Minibinder mutations against a Sulfolobales cofactor biosynthesis domain protein

The target was the dinitrogenase iron-molybdenum cofactor biosynthesis domain-containing protein from Sulfolobales.

Target sequence: MRIAIPVTNGYVEGPGEALKVQIYEVEGQEYKLIEEYENPALKAMAVRGAHMLKSAIDRGVNAVIVAEMGPPGLRLLQNYKIKAYLAEGLDVKTAIEKFIKGELPELIKPTHEEHHHHHHYY

Starting binder sequence: PPVPPTFEEYRAMVREVMRGARAGDSEDNLDLQGRKARREFKRIAIHQRLSAERVARVDAIFDQLMRAINAEAPPEDILALLERLLRV

Folding the sequences together gives this model.
């Protein structure tokens, strides 16, 4: 299976913040880096995390491992039936090893709220 | 191998949030920078095996900070919380 990980300095990051995106092929207890590219979120004017996630979708990933996930990003992944897993504070090697062991929590809700400071619906 | 996390880098991230608060940066920017600082602290906590009690105290301050940013609290309230985070 293929997974995407947003990475800076060897740590798992948020999809809107990471310098690089790494794509891994995972099989059994083994994993291999198959691609690393500059995170397209860095060139985005808005919805930066969604740009990273869309680039991963285009590469055929089945899951993502992230340090955080906002509501728009999670909705995007759910639409494509891609699972998100939380690895806050972990380096990439540790995160993948825990993923393989089933020890990373799946994100079914965002880790933070949308930036709404003036919207009220009655 | 990953670059070891440092309190120096963490404090630089906290100071960046302070700069933004003083400059009147948007809620979105302050929220983003605050989450970056919080994530760096968590890396330190794991790498240095900080006590659960210390982590809980710092987490509580970050919770207050993120709520204040989301509520668009006055800059002095946000800055006071950030000054506490410089001393963790």
């Amino acid at each position: 299976m293929r997974i995407a990980i947003p990475v800076t300095n060897g740590y798992v990051e948020g999809p809107g913040e990471a310098l690089k995106v790494q794509i891994y092929e995972v099989e059994g207890q083994e994993y291999k880096l198959i691609e690393e590219y500059e995170n397209p979120a860095l060139k985005a004017m808005a919805v930066r995390g969604a740009h990273m996630l869309k680039s991963a979708i285009d590469r055929g990933v089945n899951a993502v491992i992230v340090a955080e996930m906002g509501p728009p990003g999670l909705r995007l992944l759910q639409n494509y039936k891609i699972k998100a897993y939380l690895a806050e504070g972990l380096d990439v090697k540790t995160a993948i090893e825990k993923f393989i062991k089933g020890e990373l929590p799946e994100l079914i809700k965002p880790t933070h709220e949308e930036h709404h400071h003036h919207h009220h619906y009655y | 191998p990953p670059v070891p996390p440092t309190f120096e880098e963490y404090r630089a991230m906290v100071r960046e949030v302070m700069r933004g608060a003083r400059a009147g940066d948007s809620e979105d920017n302050l929220d983003l920078q605050g989450r970056k600082a919080r994530r760096e602290f968590k890396r330190i906590a794991i790498h240095q095996r900080l006590s659960a009690e210390r982590v809980a105290r710092v987490d509580a301050i970050f919770d207050q900070l993120m709520r204040a940013i989301n509520a668009e609290a006055p800059p002095e309230d946000i800055l006071a919380l950030l000054e506490r985070l410089l001393r963790v």

All structures and binding outcomes here were computed predictions, and none was measured experimentally.

Round 1. E27Q+L32G+R35Q changed binder helix 2, where E27 grazed target H115 and H116, L32 rested on target E17, and R35 lay against target H112 and formed a salt bridge with target E68. The variant was predicted to bind worse than the start, which remained the running best. It could not be placed reliably on the target. Losing the salt bridge may have mattered, as may putting a flexible glycine in a helix.

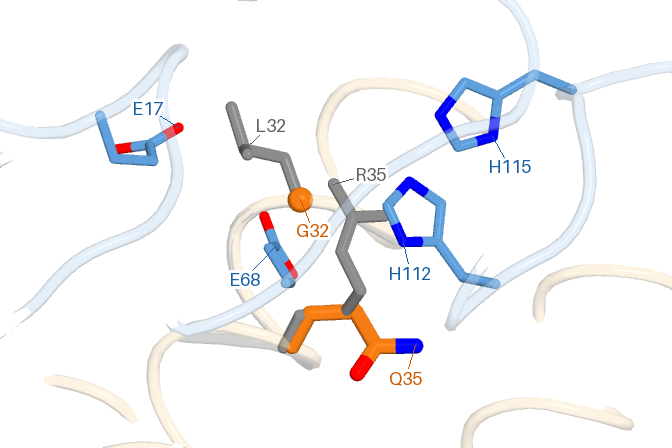
R35Q and L32G laid onto the earlier pose, with old side chains gray, new ones orange, and target E17, E68, H112 and H115 blue. In every panel, a dashed line is a polar contact in that particular model; the description keeps to bonds found in a majority of the models.

Round 2. P4K+R35K+N70A altered the binder's salt bridge to target E68 and two light contacts, from loop residue P4 to target Y11 and from helix 3 residue N70 to target E113. The prediction came down to poorer binding than the start, with no dependable pose. Lysine keeps the charge, so arginine's longer reach and forked tip may have counted, although R35K was not tested alone.

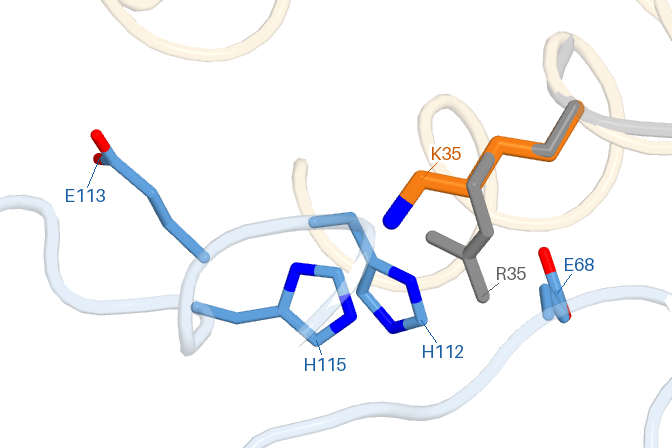
R35K laid onto the earlier pose, near target E68, H112, E113 and H115.

Round 3. P5W+R43L replaced a binder loop proline that brushed target Y11, along with R43 in helix 2. That arginine lay against target Y11 and G89, hydrogen-bonded to the target V12 backbone and paired with target E13. The variant was expected to lose affinity relative to the start. Its placement was uncertain, but leucine's side chain can make neither polar contact, a plausible cost.

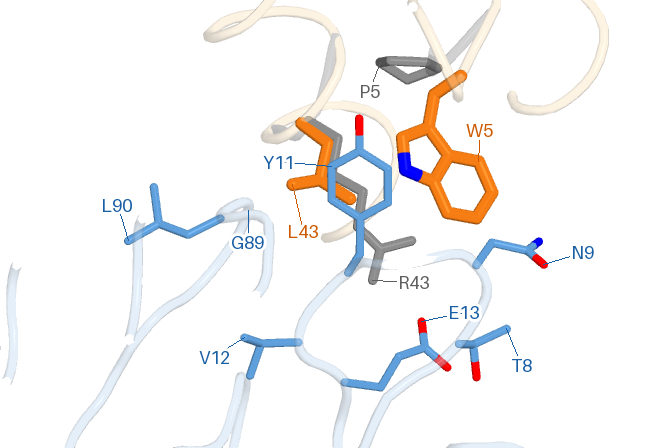
R43L and P5W laid onto the earlier pose, near target Y11, V12, E13 and G89.

Round 4. K36H+R43Y changed binder K36, which leaned on target E17 from helix 2, and again replaced the arginine beside target Y11, V12 and E13. The main finding was a weaker modelled interaction than the start's. No trustworthy pose emerged. Removing positive charge opposite target glutamates may have reduced the attraction.

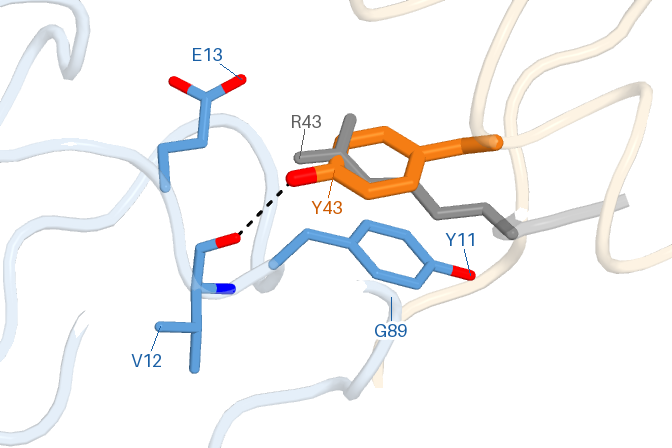
R43Y with target Y11, V12, E13 and G89.

Round 5. The change was P2Y+R39N+E72P. Binder loop residue P2 sat against target G10, Y11 and D91, helix 2 residue R39 formed salt bridges with target E13 and E68, and loop residue E72 had no lasting contact. The predicted hold was looser than the start's. With the pose unresolved, the loss could not be assigned to any one mutation.

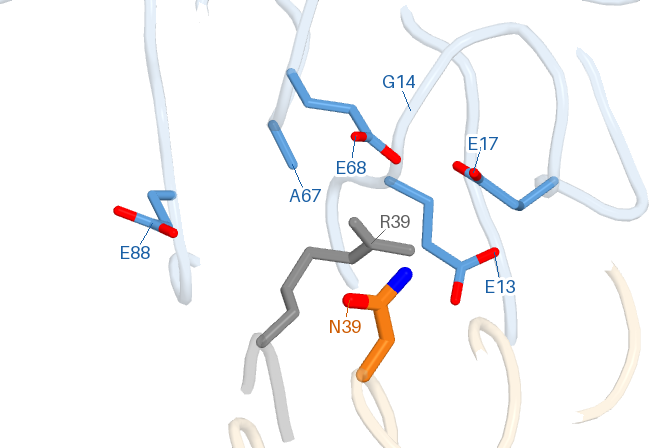
R39N with target E13, E17, A67, E68 and E88.

Round 6. P5I+R35K+E72D revisited binder P5 at the edge of target Y11, R35 against target E68 and H112, and the unengaged E72. For this binder, the combination hindered predicted binding, and the start stayed the running best. No reliable contacts could be read. A second loss involving R35K hinted that charge alone was insufficient there.

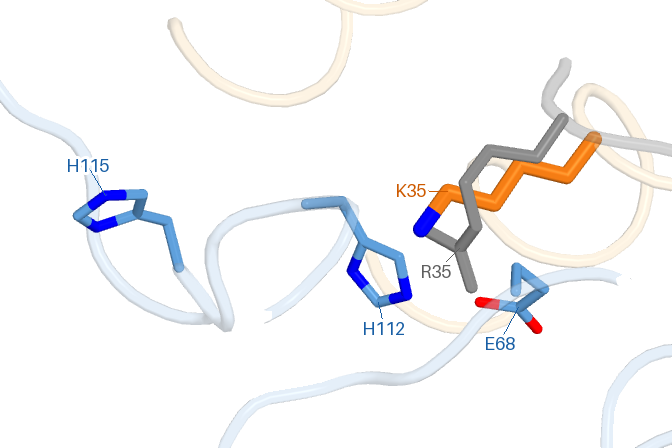
R35K with target E68, H112 and H115.

Round 7. E27P+K36Q+R38K changed binder helix 2, where E27 skimmed target H115 and H116, K36 rested on target E17, and R38 had no steady partner. The variant was predicted to bind better and became the running best. P27 settled against both histidines, Q36 and K38 lightly touched target E17 and E88 respectively, and binder R39 gained contact with target A67. Binder V3 lost its contacts with target N9, and D31 its hydrogen bond to target H115. Proline suits the start of a helix and may have offered the histidines a rigid surface, but its contribution was not isolated.

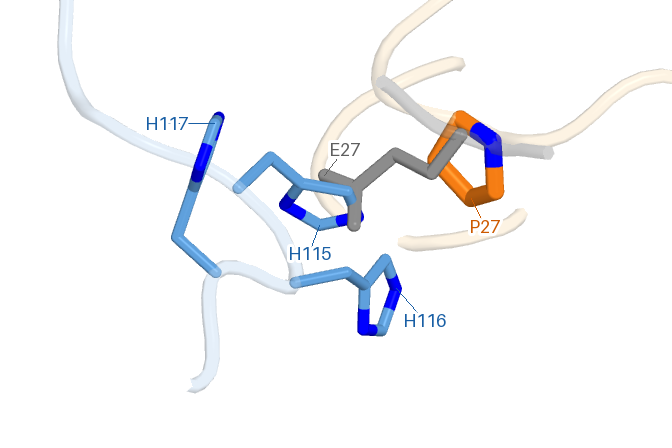
E27P with target H115, H116 and H117.

Round 8. P27Q+K38M+K42E replaced the binder proline against target H115 and H116 and two helix 2 lysines facing target E88, which K38 grazed and K42 held in a salt bridge. The upshot was much worse predicted binding than the round 7 design, with no settled pose. Glutamate at position 42 probably repelled target E88, and losing the proline may have added to the cost.

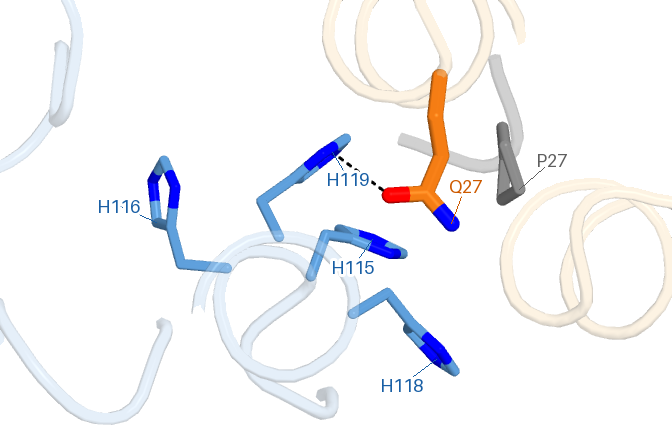
P27Q with target H115, H116, H118 and H119.

Round 9. D28S+K42E+R43Q changed binder helix 2 at D28, against target H115 and H116, and at K42 and R43, paired with target E88 and E13 respectively. The variant was expected to lose much of the running best's affinity. Its pose was unreliable. Removing neighboring positive charges and adding a negative one likely suited this acidic patch poorly.

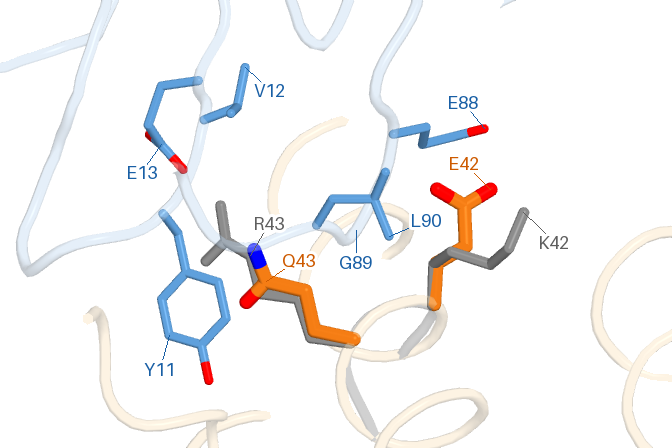
R43Q and K42E laid onto the earlier pose, near target Y11, E13 and E88.

Round 10. V3L+R43Y altered binder loop residue V3, whose backbone hydrogen-bonded to target Y11, and the arginine contacting target Y11, V12, E13 and G89. The pair greatly weakened the modelled interaction compared with the running best. No convincing pose was found. As in round 4, tyrosine may have been unable to reproduce arginine's polar contacts.

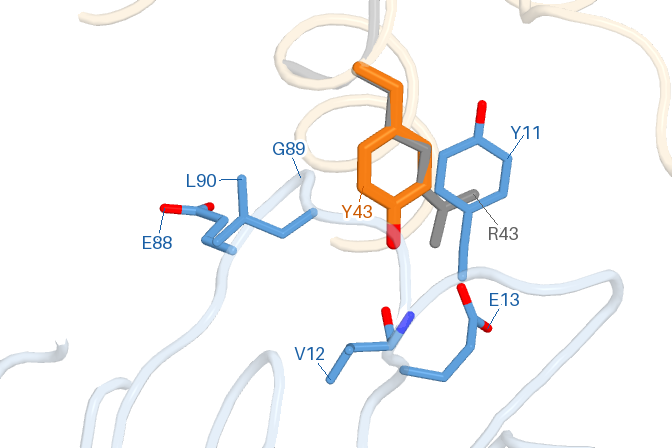
R43Y laid onto the earlier pose, near target Y11, V12, E13 and G89.

Round 11. The change was V3N+L32E, where binder V3 bonded through its backbone to target Y11 and L32 only brushed target E17. The predicted hold was far looser than the running best's. The variant could not be positioned with confidence, but repulsion between the new glutamate and target E17 was a reasonable suspect.

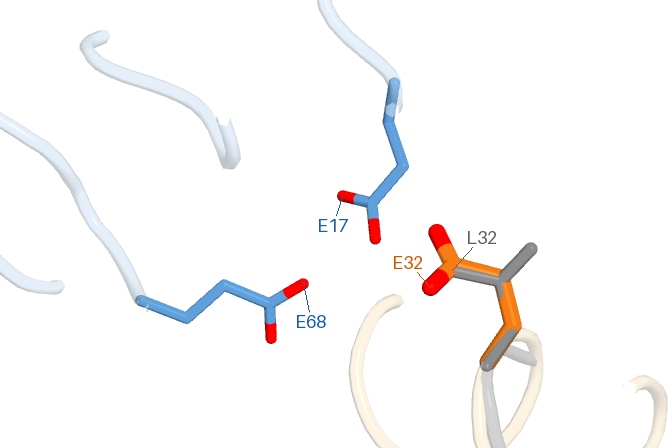
L32E laid onto the earlier pose, near target E17 and E68.

Round 12. I46A+N70T+E72G changed binder I46, which covered target G89 from helix 2, N70, which grazed target H115, and E72, by then hydrogen-bonded to target H116. These mutations strongly hindered predicted binding, leaving the round 7 design as the running best. The pose was indeterminate. Alanine may have been too small to cover target G89, and glycine has no side chain to offer target H116.

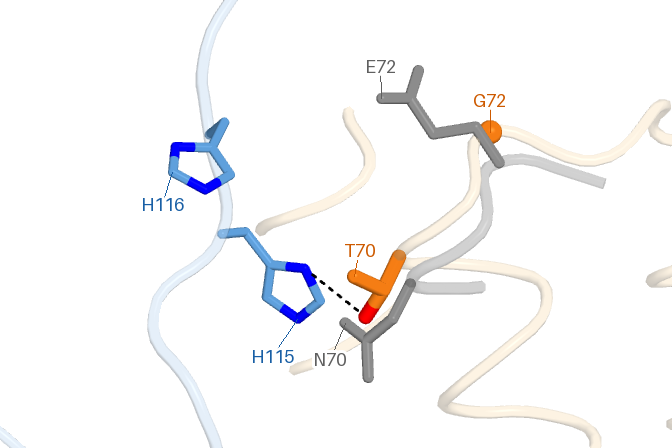
N70T and E72G with target H115 and H116.

Round 13. L32R+R39L+M66S replaced binder L32, lightly touching target E17, and R39, which met target A67 and formed salt bridges with target E13, E17 and E68. Binder M66 in helix 3 had no steady contact. The variant was predicted to bind far better and became the running best. R32 formed a salt bridge with target E17, L39 nestled against target E13, A67 and E88, and S66 stayed unengaged. Binder V3 regained its contacts with target N9, while K42 lost its salt bridge. Positive charge may have been better placed at position 32, with a nonpolar side chain fitting better beside target A67.

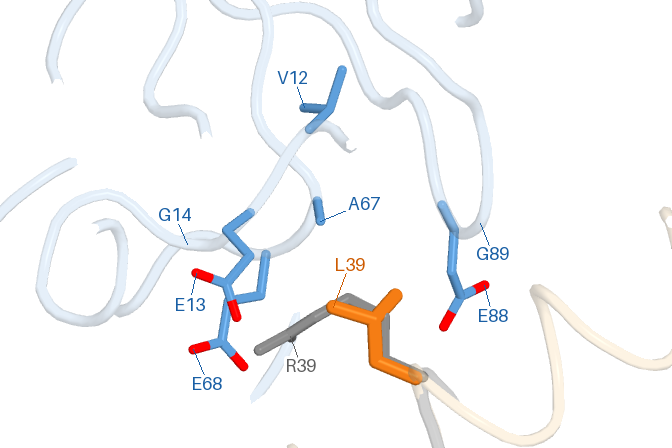
R39L with target E13, A67, E68 and E88.

Round 14. S26N+P27W+R35S changed binder loop residue S26 and neighboring P27, neither then in steady contact, and R35, still engaging target E68 and H112. In short, predicted binding was much worse than for the round 13 design. No dependable pose resulted. Serine is short and uncharged, so losing the bridge to target E68 was a likely contributor.

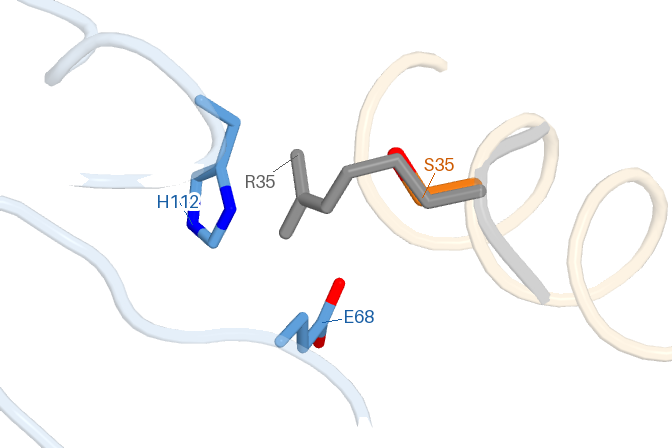
R35S laid onto the earlier pose, near target E68 and H112.

Round 15. D28F+K42M+E72K replaced binder D28 against target H115, K42 against target E88, and E72, which just reached target H120. The variant was expected to have far less affinity than the running best, and its placement was unclear. Phenylalanine may have crowded target H115, while methionine removed a charge that could attract target E88 even without a direct salt bridge.

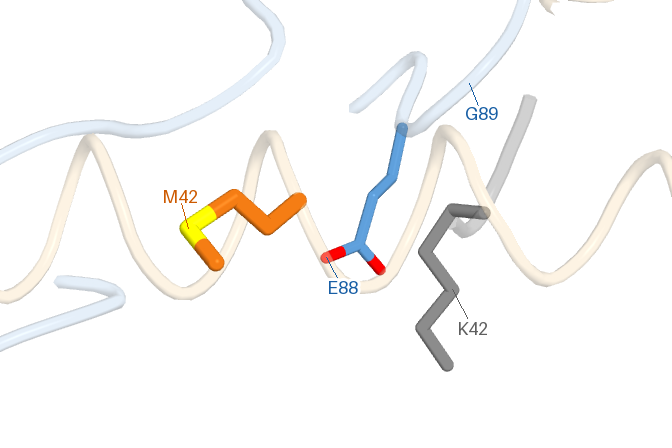
K42M laid onto the earlier pose, near target E88 and G89.

Round 16. E40Q+Q48E changed two binder helix 2 residues with no lasting target contact. The pair strengthened the modelled interaction and was carried forward in the running best. Neither new residue engaged the target, but binder P27 settled against target H115, D28 hydrogen-bonded to that histidine's backbone, and R35 hydrogen-bonded to target H112. Contacts at the mutated positions did not explain the gain, which was presumably indirect.

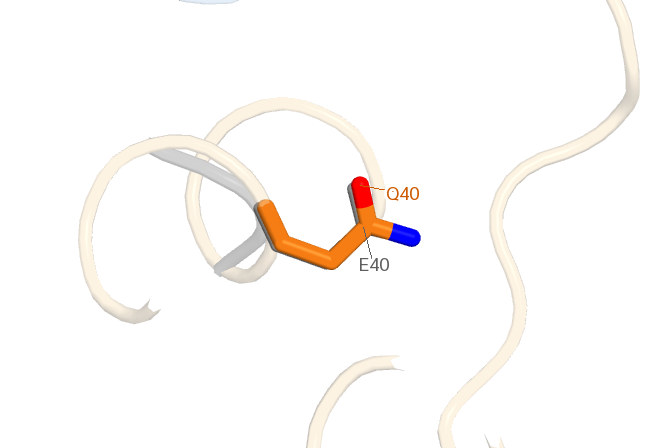
E40Q, with no target residue close enough to be drawn.

Round 17. The change was P4W+Q36R+R43V. Binder P4 skimmed target Y11, Q36 rested on target E17, and R43 lay against target Y11 and G89 while bonding to the target V12 backbone. The predicted hold was much looser than in the round 16 design. No pose was trustworthy, but short, nonpolar valine probably could not stand in for R43.

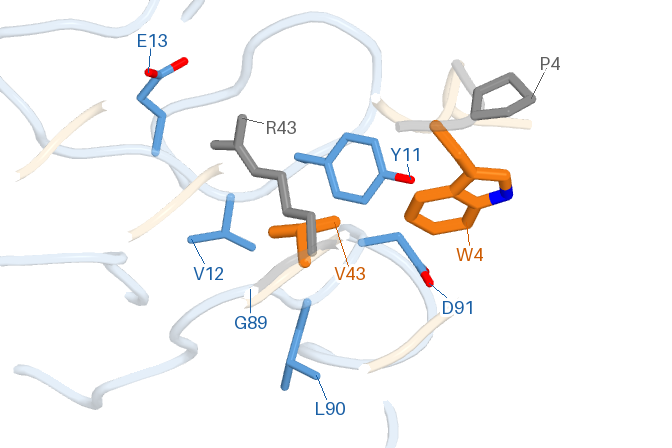
R43V and P4W laid onto the earlier pose, near target Y11, V12, E13 and G89.

Round 18. V3I+L39R changed binder V3, which contacted target N9 and Y11, and L39, which sat against target A67 and E88. For this binder, the pair hindered predicted binding, and the running best stood. I3 kept valine's contacts, whereas R39 traded leucine's packing for salt bridges with target E13 and E68. That pointed to position 39, where the bridges may not have repaid the cost of shielding charges from water.

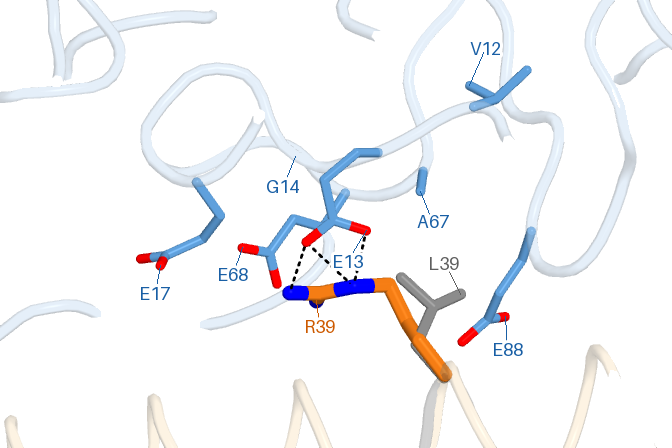
L39R with target E13, A67, E68 and E88.

Round 19. R32Q+Q36K+L39R replaced binder R32, paired with target E17, Q36, resting on the same glutamate, and L39, against target A67 and E88. The variant was predicted to bind far worse than the running best. Q32 and K36 only grazed target E17, while R39 formed salt bridges with target E13, E17 and E68. The larger loss than in round 18 suggested that R32, Q36 or both mattered alongside L39.

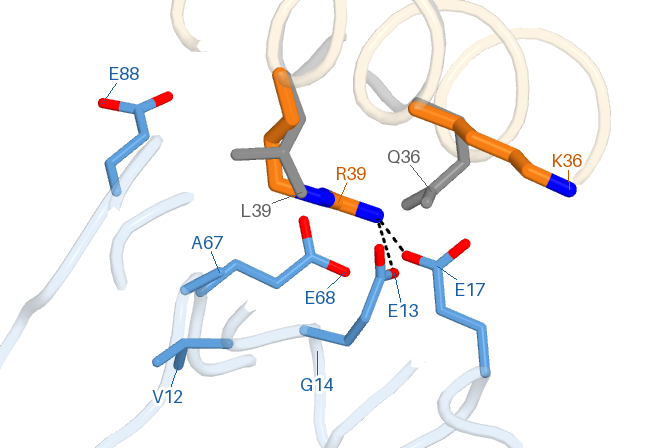
L39R and Q36K with target E13, E17, A67, E68 and E88.

The best design overall came from round 16 and carried E27P+L32R+K36Q+R38K+R39L+E40Q+Q48E+M66S. It was predicted to bind far better than the start, with a confidently modelled interface.

Final binder sequence: PPVPPTFEEYRAMVREVMRGARAGDSPDNLDRQGRQAKLQFKRIAIHERLSAERVARVDAIFDQLSRAINAEAPPEDILALLERLLRV

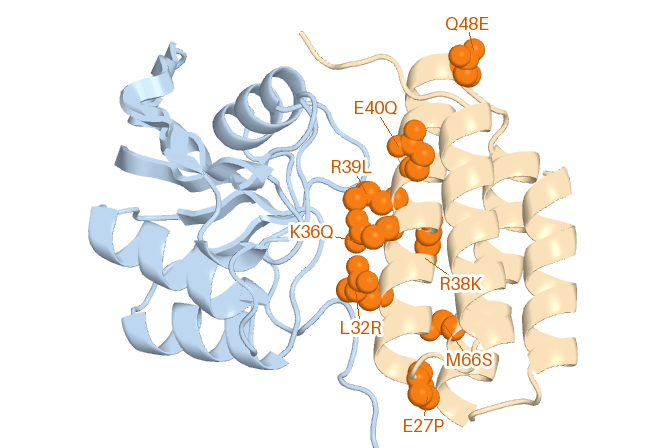
The whole final complex, with the target pale blue, the binder pale orange and side chains that differ from the start as orange spheres.

The predictions favored a binder whose helix 2 met the target's acidic loops with well-placed positive side chains: R32 at target E17, R35 at target E68 and H112, K42 at target E88, and R43 at target Y11 and the V12 backbone. Between these they favored neutral Q36 and nonpolar L39, with I46 covering target G89. Binder P2 and V3 held the target loop from N9 to Y11, while binder P27, D28 and N70 gathered around target H115.

The predictions disfavored variants that replaced binder R35 or R43, put glutamate at position 32 or 42, or restored arginine at position 39 despite its salt bridges. Because every round combined mutations, each preference for an individual position remained an inference.